The target is a methylated-DNA-[protein]-cysteine S-methyltransferase DNA binding domain-containing protein from Planctomycetaceae, or possibly one domain of it: MASTRAPAVAEVLWELKRADKLATYCNIATRAGFSAGANGRAMITCMKTIRRDWPHLQWWRAIRDDRTVLAGEHAEELEEWGATITPSEEDRVLVEFDEETKLMIWNEDGSQELANASDDDSEDNDEGGEEE

The starting binder is an antibody Fv: VH: EVQLVQSGAEVKKPGSSVKVSCKASGGTFSRLIISWVRQAPGQGLEWMGVILSRSGLTNYAQKFQGRVTITADESTSTAYMELSSLRSEDTAVYYCARAKKGSPSLFGAYYWGQGTLVTVSS VL: NFMLTQPHSVSESPGKTVTISCTRSSGSFINKYVQWYQQRPGSAPTTVIYDGSKRPSGVPDRFSGSIDSSSNSASLTISGLKTEDEADYYCQSLDSSNDGVVFGGGTKLTVL

In silico complex, binder last:
């Protein structure tokens, strides 16, 4: 059976498009029903699947928890959207934007609002995707 | 096996509204992506809109914007399509359809309901 | 914001192969967004190809879907035609610019 993670993330990306907001890997994964994992690894794997299988979705609305993304296409999309991009070390850039109005935070009422609703997500990972 | 069962045929007067239901069965609570498609007599298929049942988010074809409302009830695994201000040209068979879980085409149909004939006449 | 154009009708003899075309007016097809539906008279549509080339359980492997980039078209190919294949066939593609789908006008397949 195919993993349910990527399809769930695809639905969350559509929520972000409709709201015209960004969200962090941790919050997206929690909304989709799983843990982003160490350094967002589970989300990095999901995003590779999203870009391959759902290229029409605005994948660039997902950013790392430290507000960085890879330089290149991801940064270009965010800059065109209206974020301020500041160079960082390595091949990453810092994404600055009006978080008060443009960062999606889902309601506390959600069963997965707790910071780590990830206790049951231990076996469904792809170890091949270590880059961002 | 997933099945989609729709409500029965309806006869409506111009200016009224119709609400068609589509119940998904063959599983427990699940996330549903339900599209609505209609077919006027002798005509092709026409997409009306979609709902993501968990979030309640919808998108409608421009032609129906303002007249169609699609809703869902996850607890009963049922989607609804309501079309208001009916005209004779709204006479059609209305289908619900569901995407295959994990499909790259979020709005593609994999499972189809049996159809609901709505006849609009004076 | 595009159209999908199908021939109005095609016909072929039992045992032969038919190809039904679906030409996109602007922008390129993305294979995984293409669906094909069969509708027999008086019946609801059924899906014969999803995600461009995959067959649902119960659809025989003589049904296949493909994309030709050079002509910007998708095709449904049915080999070993049987009289039960006589139906209307619709292509569909995602319309990502409007978060919706576009249907082709349909093709009536007659098996003589």
């Amino acid at each position: 059976m195919a993993s349910t993670r990527a399809p769930a993330v695809a639905e969350v990306l559509w929520e972000l498009k409709r709201a015209d907001k960004l969200a962090t890997y941790c919050n997206i994964a929690t909304r989709a029903g799983f843990s982003a994992g160490a350094n967002g690894r589970a989300m990095i794997t999901c995003m590779k699947t999203i870009r391959r299988d759902w290229p029409h979705l605005q994948w660039w609305r997902a950013i790392r928890d430290d507000r960085t993304v890879l330089a290149g296409e991801h940064a270009e999309e965010l800059e065109e959207w209206g974020a301020t991009i500041t160079p960082s070390e390595e091949d990453r850039v810092l994404v600055e934007f009006d978080e008060e109005t443009k960062l999606m935070i889902w309601n506390e009422d959600g069963s997965q609002e707790l910071a780590n609703a990830s206790d049951d997500d231990s076996e469904d990972n792809d170890e091949g995707g270590e880059e961002e | 096996e997933v099945q989609l069962v729709q409500s029965g045929a309806e006869v409506k007067k111009p200016g009224s509204s119709v609400k068609v239901s589509c119940k998904a069965s063959g599983g427990t609570f699940s996330r549903l992506i339900i599209s609505w498609v209609r077919q006027a007599p002798g005509q092709g298929l026409e997409w009306m809109g979609v709902i993501l049942s968990r979030s309640g988010l919808t998108n409608y074809a421009q032609k129906f914007q303002g007249r169609v409302t699609i809703t869902a009830d996850e607890s009963t695994s049922t989607a609804y399509m309501e079309l208001s201000s009916l005209r004779s040209e709204d006479t059609a068979v209305y289908y619900c359809a569901r995407a295959k879980k994990g499909s790259p085409s979020l709005f593609g149909a994999y499972y189809w309901g049996q159809g609901t004939l709505v006849t609009v006449s004076s | 914001n595009f159209m999908l154009t199908q021939p109005h009708s095609v016909s072929e003899s039992p045992g032969k192969t038919v190809t039904i075309s679906c030409t996109r007016s602007s922008g390129s097809f993305i294979n995984k967004y293409v669906q094909w539906y069969q509708q027999r008279p008086g019946s609801a549509p059924t899906t014969v190809i999803y995600d461009g080339s995959k067959r649902p359980s119960g659809v025989p492997d003589r049904f296949s879907g493909s994309i030709d980039s050079s002509s910007n078209s998708a095709s449904l190919t049915i080999s070993g035609l049987k009289t039960e294949d006589e139906a209307d066939y619709y292509c569909q593609s995602l319309d990502s610019s409007n978060d919706g789908v576009v249907f082709g006008g349909g093709t009536k397949l007659t098996v003589l």

HC and LC mark the binder's heavy and light chains, each numbered sequentially. At the site, HC loops meet a target helix bearing E11, W14, E15, K17 and R18, while LC loops mostly cover target D53 to H56. Every structure and effect described here is a prediction, and none comes from measurement.

## Mutant 1: HC A99K

What happens when HC A99, a CDR-H3 residue with no lasting target contact, becomes lysine? The swap is predicted to be severely damaging. No reliable bound structure emerges, so contacts cannot explain the loss, and the starting design remains the running best.

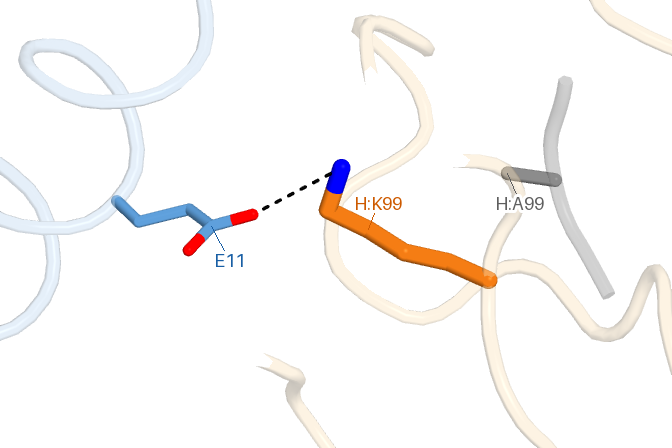
HC A99K near target E11, with the old side chain gray, the new one orange and the target blue. These views use one predicted model apiece and draw its polar contacts as dashes; some don't hold up in repeat predictions, and the text doesn't count them.

## Mutant 2: HC S55Y

HC S55 in CDR-H2 rests against target E15, so how does tyrosine fare there? This mutant is predicted to bind worse. The binder shifts, and the tyrosine lies against target R31 and hydrogen-bonds to its backbone. The ring may be too bulky for the serine's place.

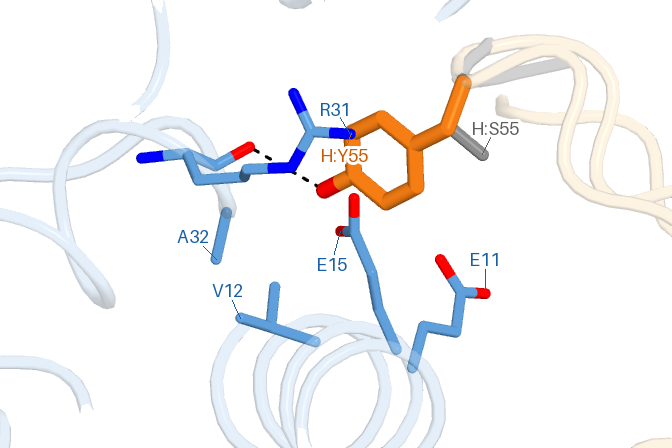
HC S55Y with target E11, E15 and R31, the old binder overlaid on the new pose.

## Mutant 3: HC R54L+A99K+P104K + LC N98T

HC R54 in CDR-H2 hydrogen-bonds to the backbone of target R31, bringing like charges together, and HC P104 in CDR-H3 makes a backbone hydrogen bond to target W54. HC A99 and LC N98 have no regular partners. What do these swaps do together?

They are predicted to be advantageous, and all enter the running best. In a shifted pose, HC L54 meets target G110 and HC K99 forms a salt bridge with target E11. HC K104 keeps the backbone bond and pairs with target D53, while LC T98 stays unengaged. Better charge matching may explain the gain, though no swap can be credited alone. Since HC A99K was damaging by itself, its effect seems to depend on context.

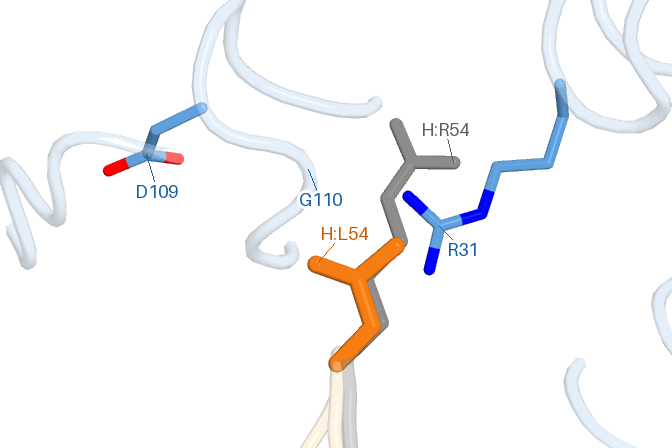
HC R54L with target R31, D109 and G110, the old binder overlaid on the new pose.

## Mutant 4: HC L106M

Can methionine replace HC L106, which sits in CDR-H3 against target A10, E11 and L57? The swap is predicted to be tolerated, without gain, and is not kept. Methionine touches target A10, W14 and L57, suggesting that another long hydrophobic side chain can fill this space.

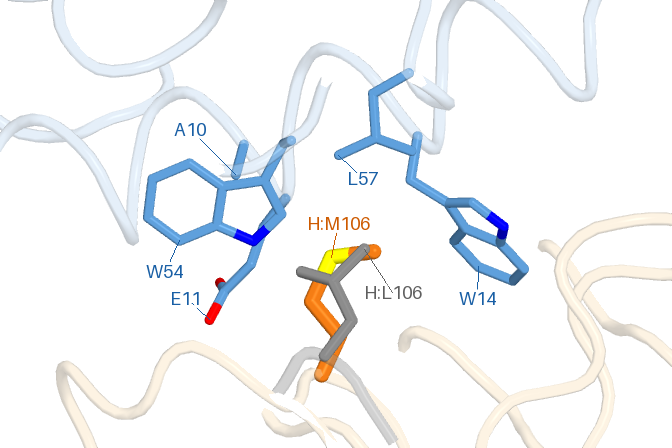
HC L106M among target A10, E11, W14 and L57.

## Mutant 5: HC L106V

And if valine takes the place of HC L106 beside target A10, E11 and L57? Predicted binding is far worse, and no dependable pose is found. Shorter than leucine or methionine and branched near the backbone, valine may fail to reach this patch.

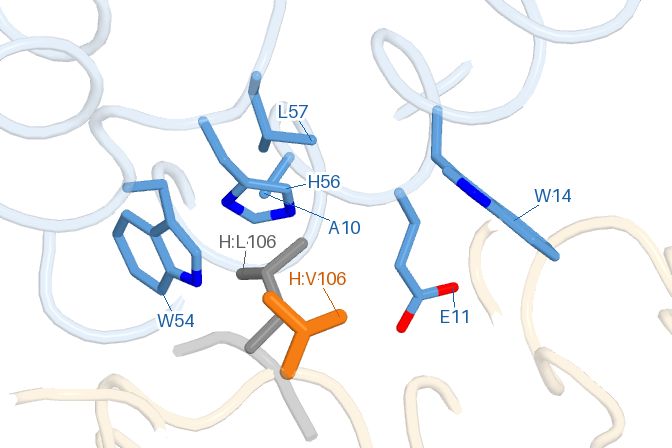
HC L106V among target A10, E11, W14 and L57.

## Mutant 6: HC I33V

HC I33 in CDR-H1 presses on target E11. What does trimming it to valine do? The mutant is predicted to bind better and becomes the running best. Valine only grazes target E11, and as the binder shifts, LC Y33 reaches target D53 and LC D99 hydrogen-bonds to target H56, though some CDR-H2 contacts lapse. Less bulk may let the other loops settle.

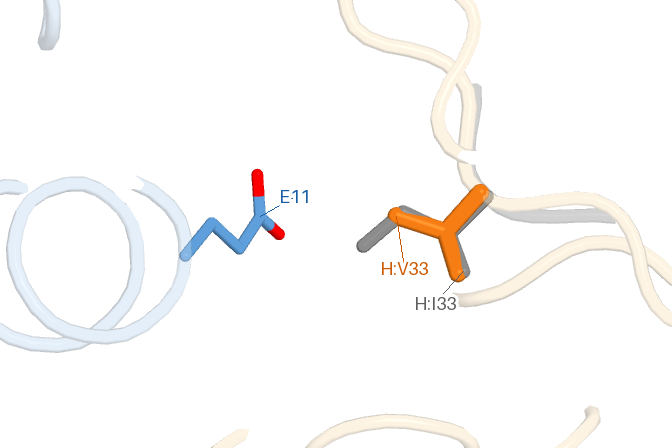
HC I33V beside target E11.

## Mutant 7: HC F107Y

What does an added hydroxyl do to HC F107, the CDR-H3 ring lying against target W14? It is predicted to be highly damaging. With no trustworthy pose the cause is uncertain, but a polar group may be costly at this hydrophobic contact.

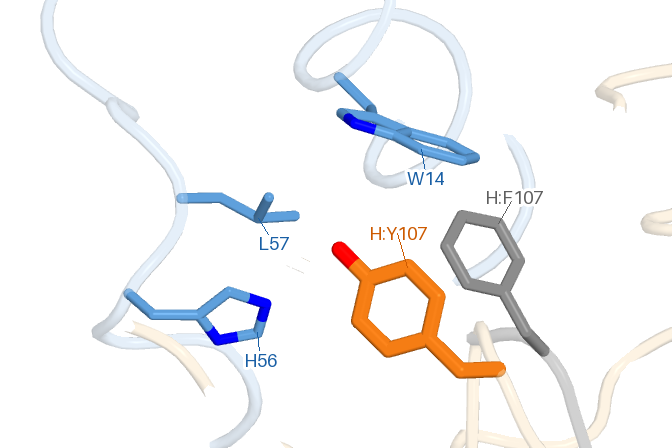
HC F107Y with target W14, H56 and L57.

## Mutant 8: HC L57T

HC L57 in CDR-H2 touches target W14, E15 and R18. How does the smaller, polar threonine compare? The swap is predicted to be advantageous and is carried forward. Threonine still meets target W14 and R18 and adds a hydrogen bond to target Q112, while the adjusted pose brings HC V50 against target W14. A hydroxyl probably suits these partly polar surroundings.

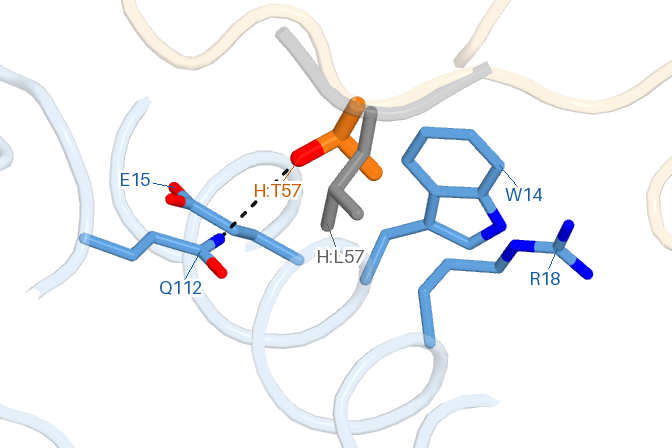
HC L57T with target W14, E15, R18 and Q112, the old binder overlaid on the new pose.

## Mutant 9: HC L52I

Does the branch point matter at HC L52, a CDR-H2 neighbor of target W14? Isoleucine is predicted to be neutral, so leucine stays. The new side chain touches target W14 and E15, but HC K104 loses its salt bridge to target D53, and these changes may cancel.

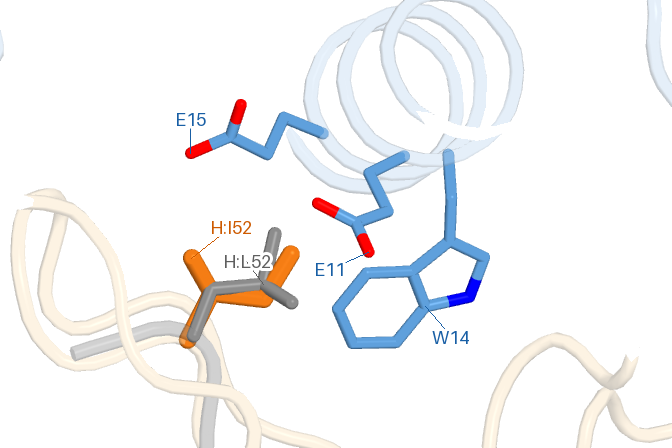
HC L52I with target E11, W14 and E15.

## Mutant 10: HC R31V+T58Q + LC N31V+S96Q

HC R31 in CDR-H1 hydrogen-bonds to the backbone of target R31, and the HC T58 backbone bonds to target R18. LC S96 touches target H56, while LC N31 has no settled contact. How does replacing them all turn out?

The mutant is predicted to bind much worse. HC Q58 and LC Q96 preserve the old contacts and LC V31 remains free, but HC V31 lacks the arginine's hydrogen bond and only brushes target E11. HC L106 also leaves target A10 and E11. Those losses may matter, although no swap is isolated.

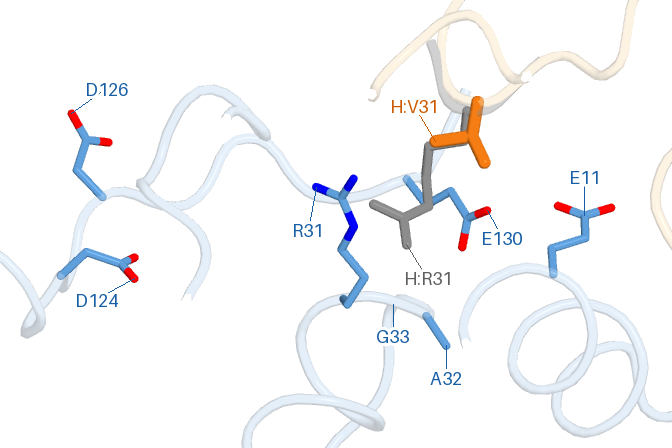
HC R31V with target E11, R31 and A32.

## Mutant 11: HC L54R + LC I30R+N31G+S96G

HC L54 lies against target R31 and G110, and LC S96 against target H56. LC I30 and N31 in CDR-L1 lack consistent partners. What comes of arginines and glycines here?

The set is predicted to be tolerated, leaving the running best unchanged. HC R54 pairs with target E108 and bonds to the backbone of target R31, close to that residue's positive charge. LC R30 bonds to the backbone of target R52, and both glycines skim target H56. Repulsion and lost packing may offset the new bonds.

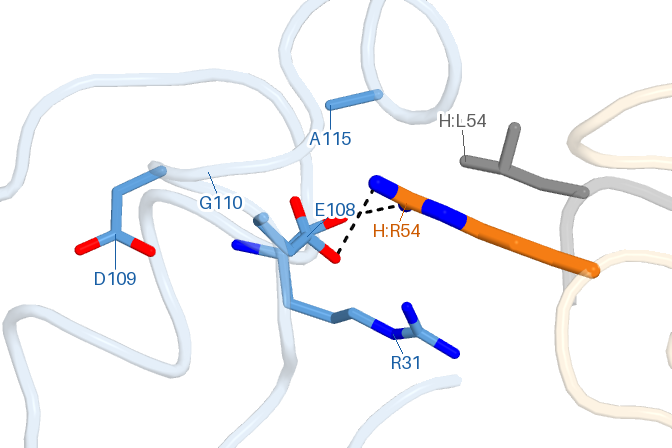
HC L54R with target R31, E108 and G110.

## Mutant 12: HC R31H+N59T+K99R+F107Y

HC R31 bonds to the backbone of target R31, HC N59 touches target W14 and R18, HC K99 pairs with target E11, and HC F107 meets target W14. What if all change at once? The combination is predicted to be very damaging and yields no credible pose. HC F107Y is a suspect, given mutant 7, but the others may contribute.

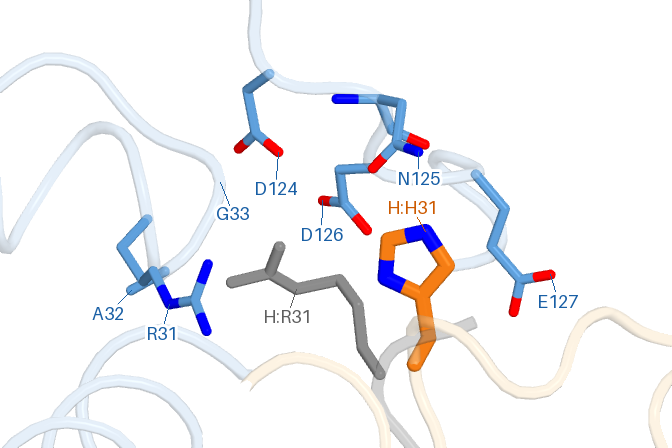
HC R31H near target R31, A32 and D126, the mutant overlaid on the earlier design's pose.

## Mutant 13: HC F107Y

With HC T57 now present, how does tyrosine alone fare in place of HC F107 against target W14? Once more it is predicted to bind far worse. This time there is a pose, in which tyrosine touches and hydrogen-bonds to target W14, while HC L52 loses that residue and HC L54 loses target R31. Accommodating the hydroxyl may cost more than its bond returns.

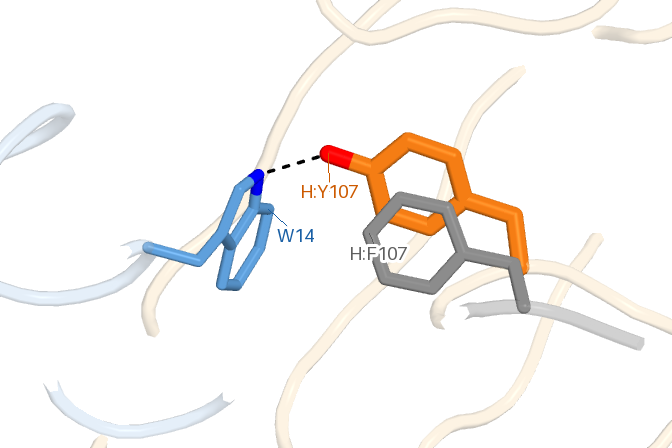
HC F107Y beside target W14.

## Mutant 14: LC N31G

LC N31 has no persistent target contact, so what does glycine do there on its own? The swap is predicted to be advantageous, giving a new running best. Glycine lightly brushes target D53 to H56, which hardly explains the gain. Extra room or backbone freedom may help CDR-L1 fit, a benefit perhaps masked by the other swaps in mutant 11.

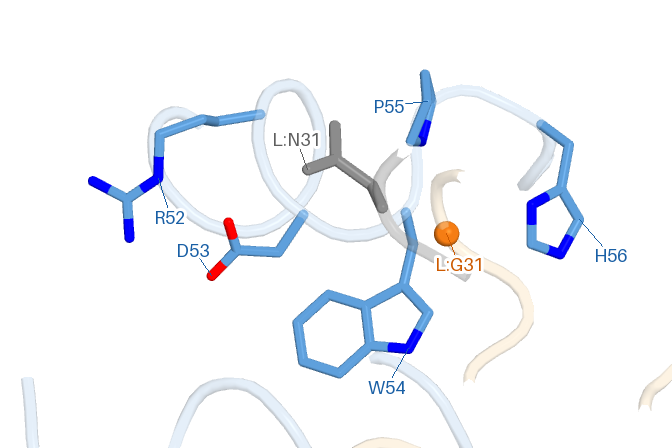
LC N31G alongside target R52 through H56.

## Mutant 15: LC D99R

LC D99 in CDR-L3 touches and hydrogen-bonds to target W14 and forms a salt bridge with target K17. What follows from reversing its charge? Arginine is predicted to be strongly damaging, with no reliable pose. It probably turns attraction to target K17 into repulsion.

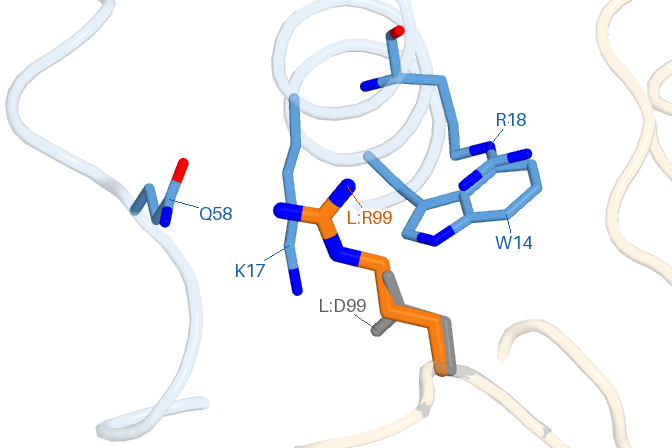
LC D99R with target W14, K17 and R18, the mutant overlaid on the earlier design's pose.

## The overall best and what the target favors

The overall best is mutant 14, which carries HC I33V+R54L+L57T+A99K+P104K + LC N31G+N98T. It has a confidently modelled interface and is predicted to bind far better than the start: VH: EVQLVQSGAEVKKPGSSVKVSCKASGGTFSRLVISWVRQAPGQGLEWMGVILSLSGTTNYAQKFQGRVTITADESTSTAYMELSSLRSEDTAVYYCARKKKGSKSLFGAYYWGQGTLVTVSS VL: NFMLTQPHSVSESPGKTVTISCTRSSGSFIGKYVQWYQQRPGSAPTTVIYDGSKRPSGVPDRFSGSIDSSSNSASLTISGLKTEDEADYYCQSLDSSTDGVVFGGGTKLTVL

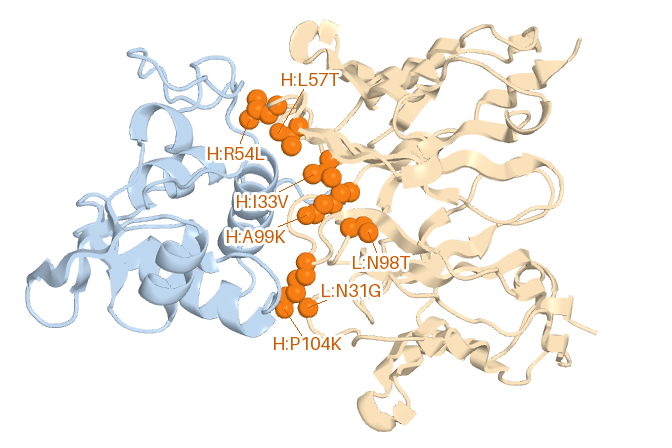
The final complex, with the target pale blue, the binder pale orange and side chains that differ from the start as orange spheres.

The predictions favor hydrophobic contact with the target helix: HC F107 and L52 against target W14, and leucine or methionine at HC 106 beside target A10. Complementary charges surround this patch, with HC K99 facing target E11, HC K104 facing target D53 and LC D99 facing target K17, although the two HC lysines show a gain only within a combination. HC R31 and T57 supply hydrogen bonds, and the LC loops cover target D53 to H56.

Smaller residues are favored at HC 33 (valine), HC 57 (threonine) and LC 31 (glycine). The predictions argue against tyrosine at HC 55 or 107, valine at HC 106 and arginine at LC 99.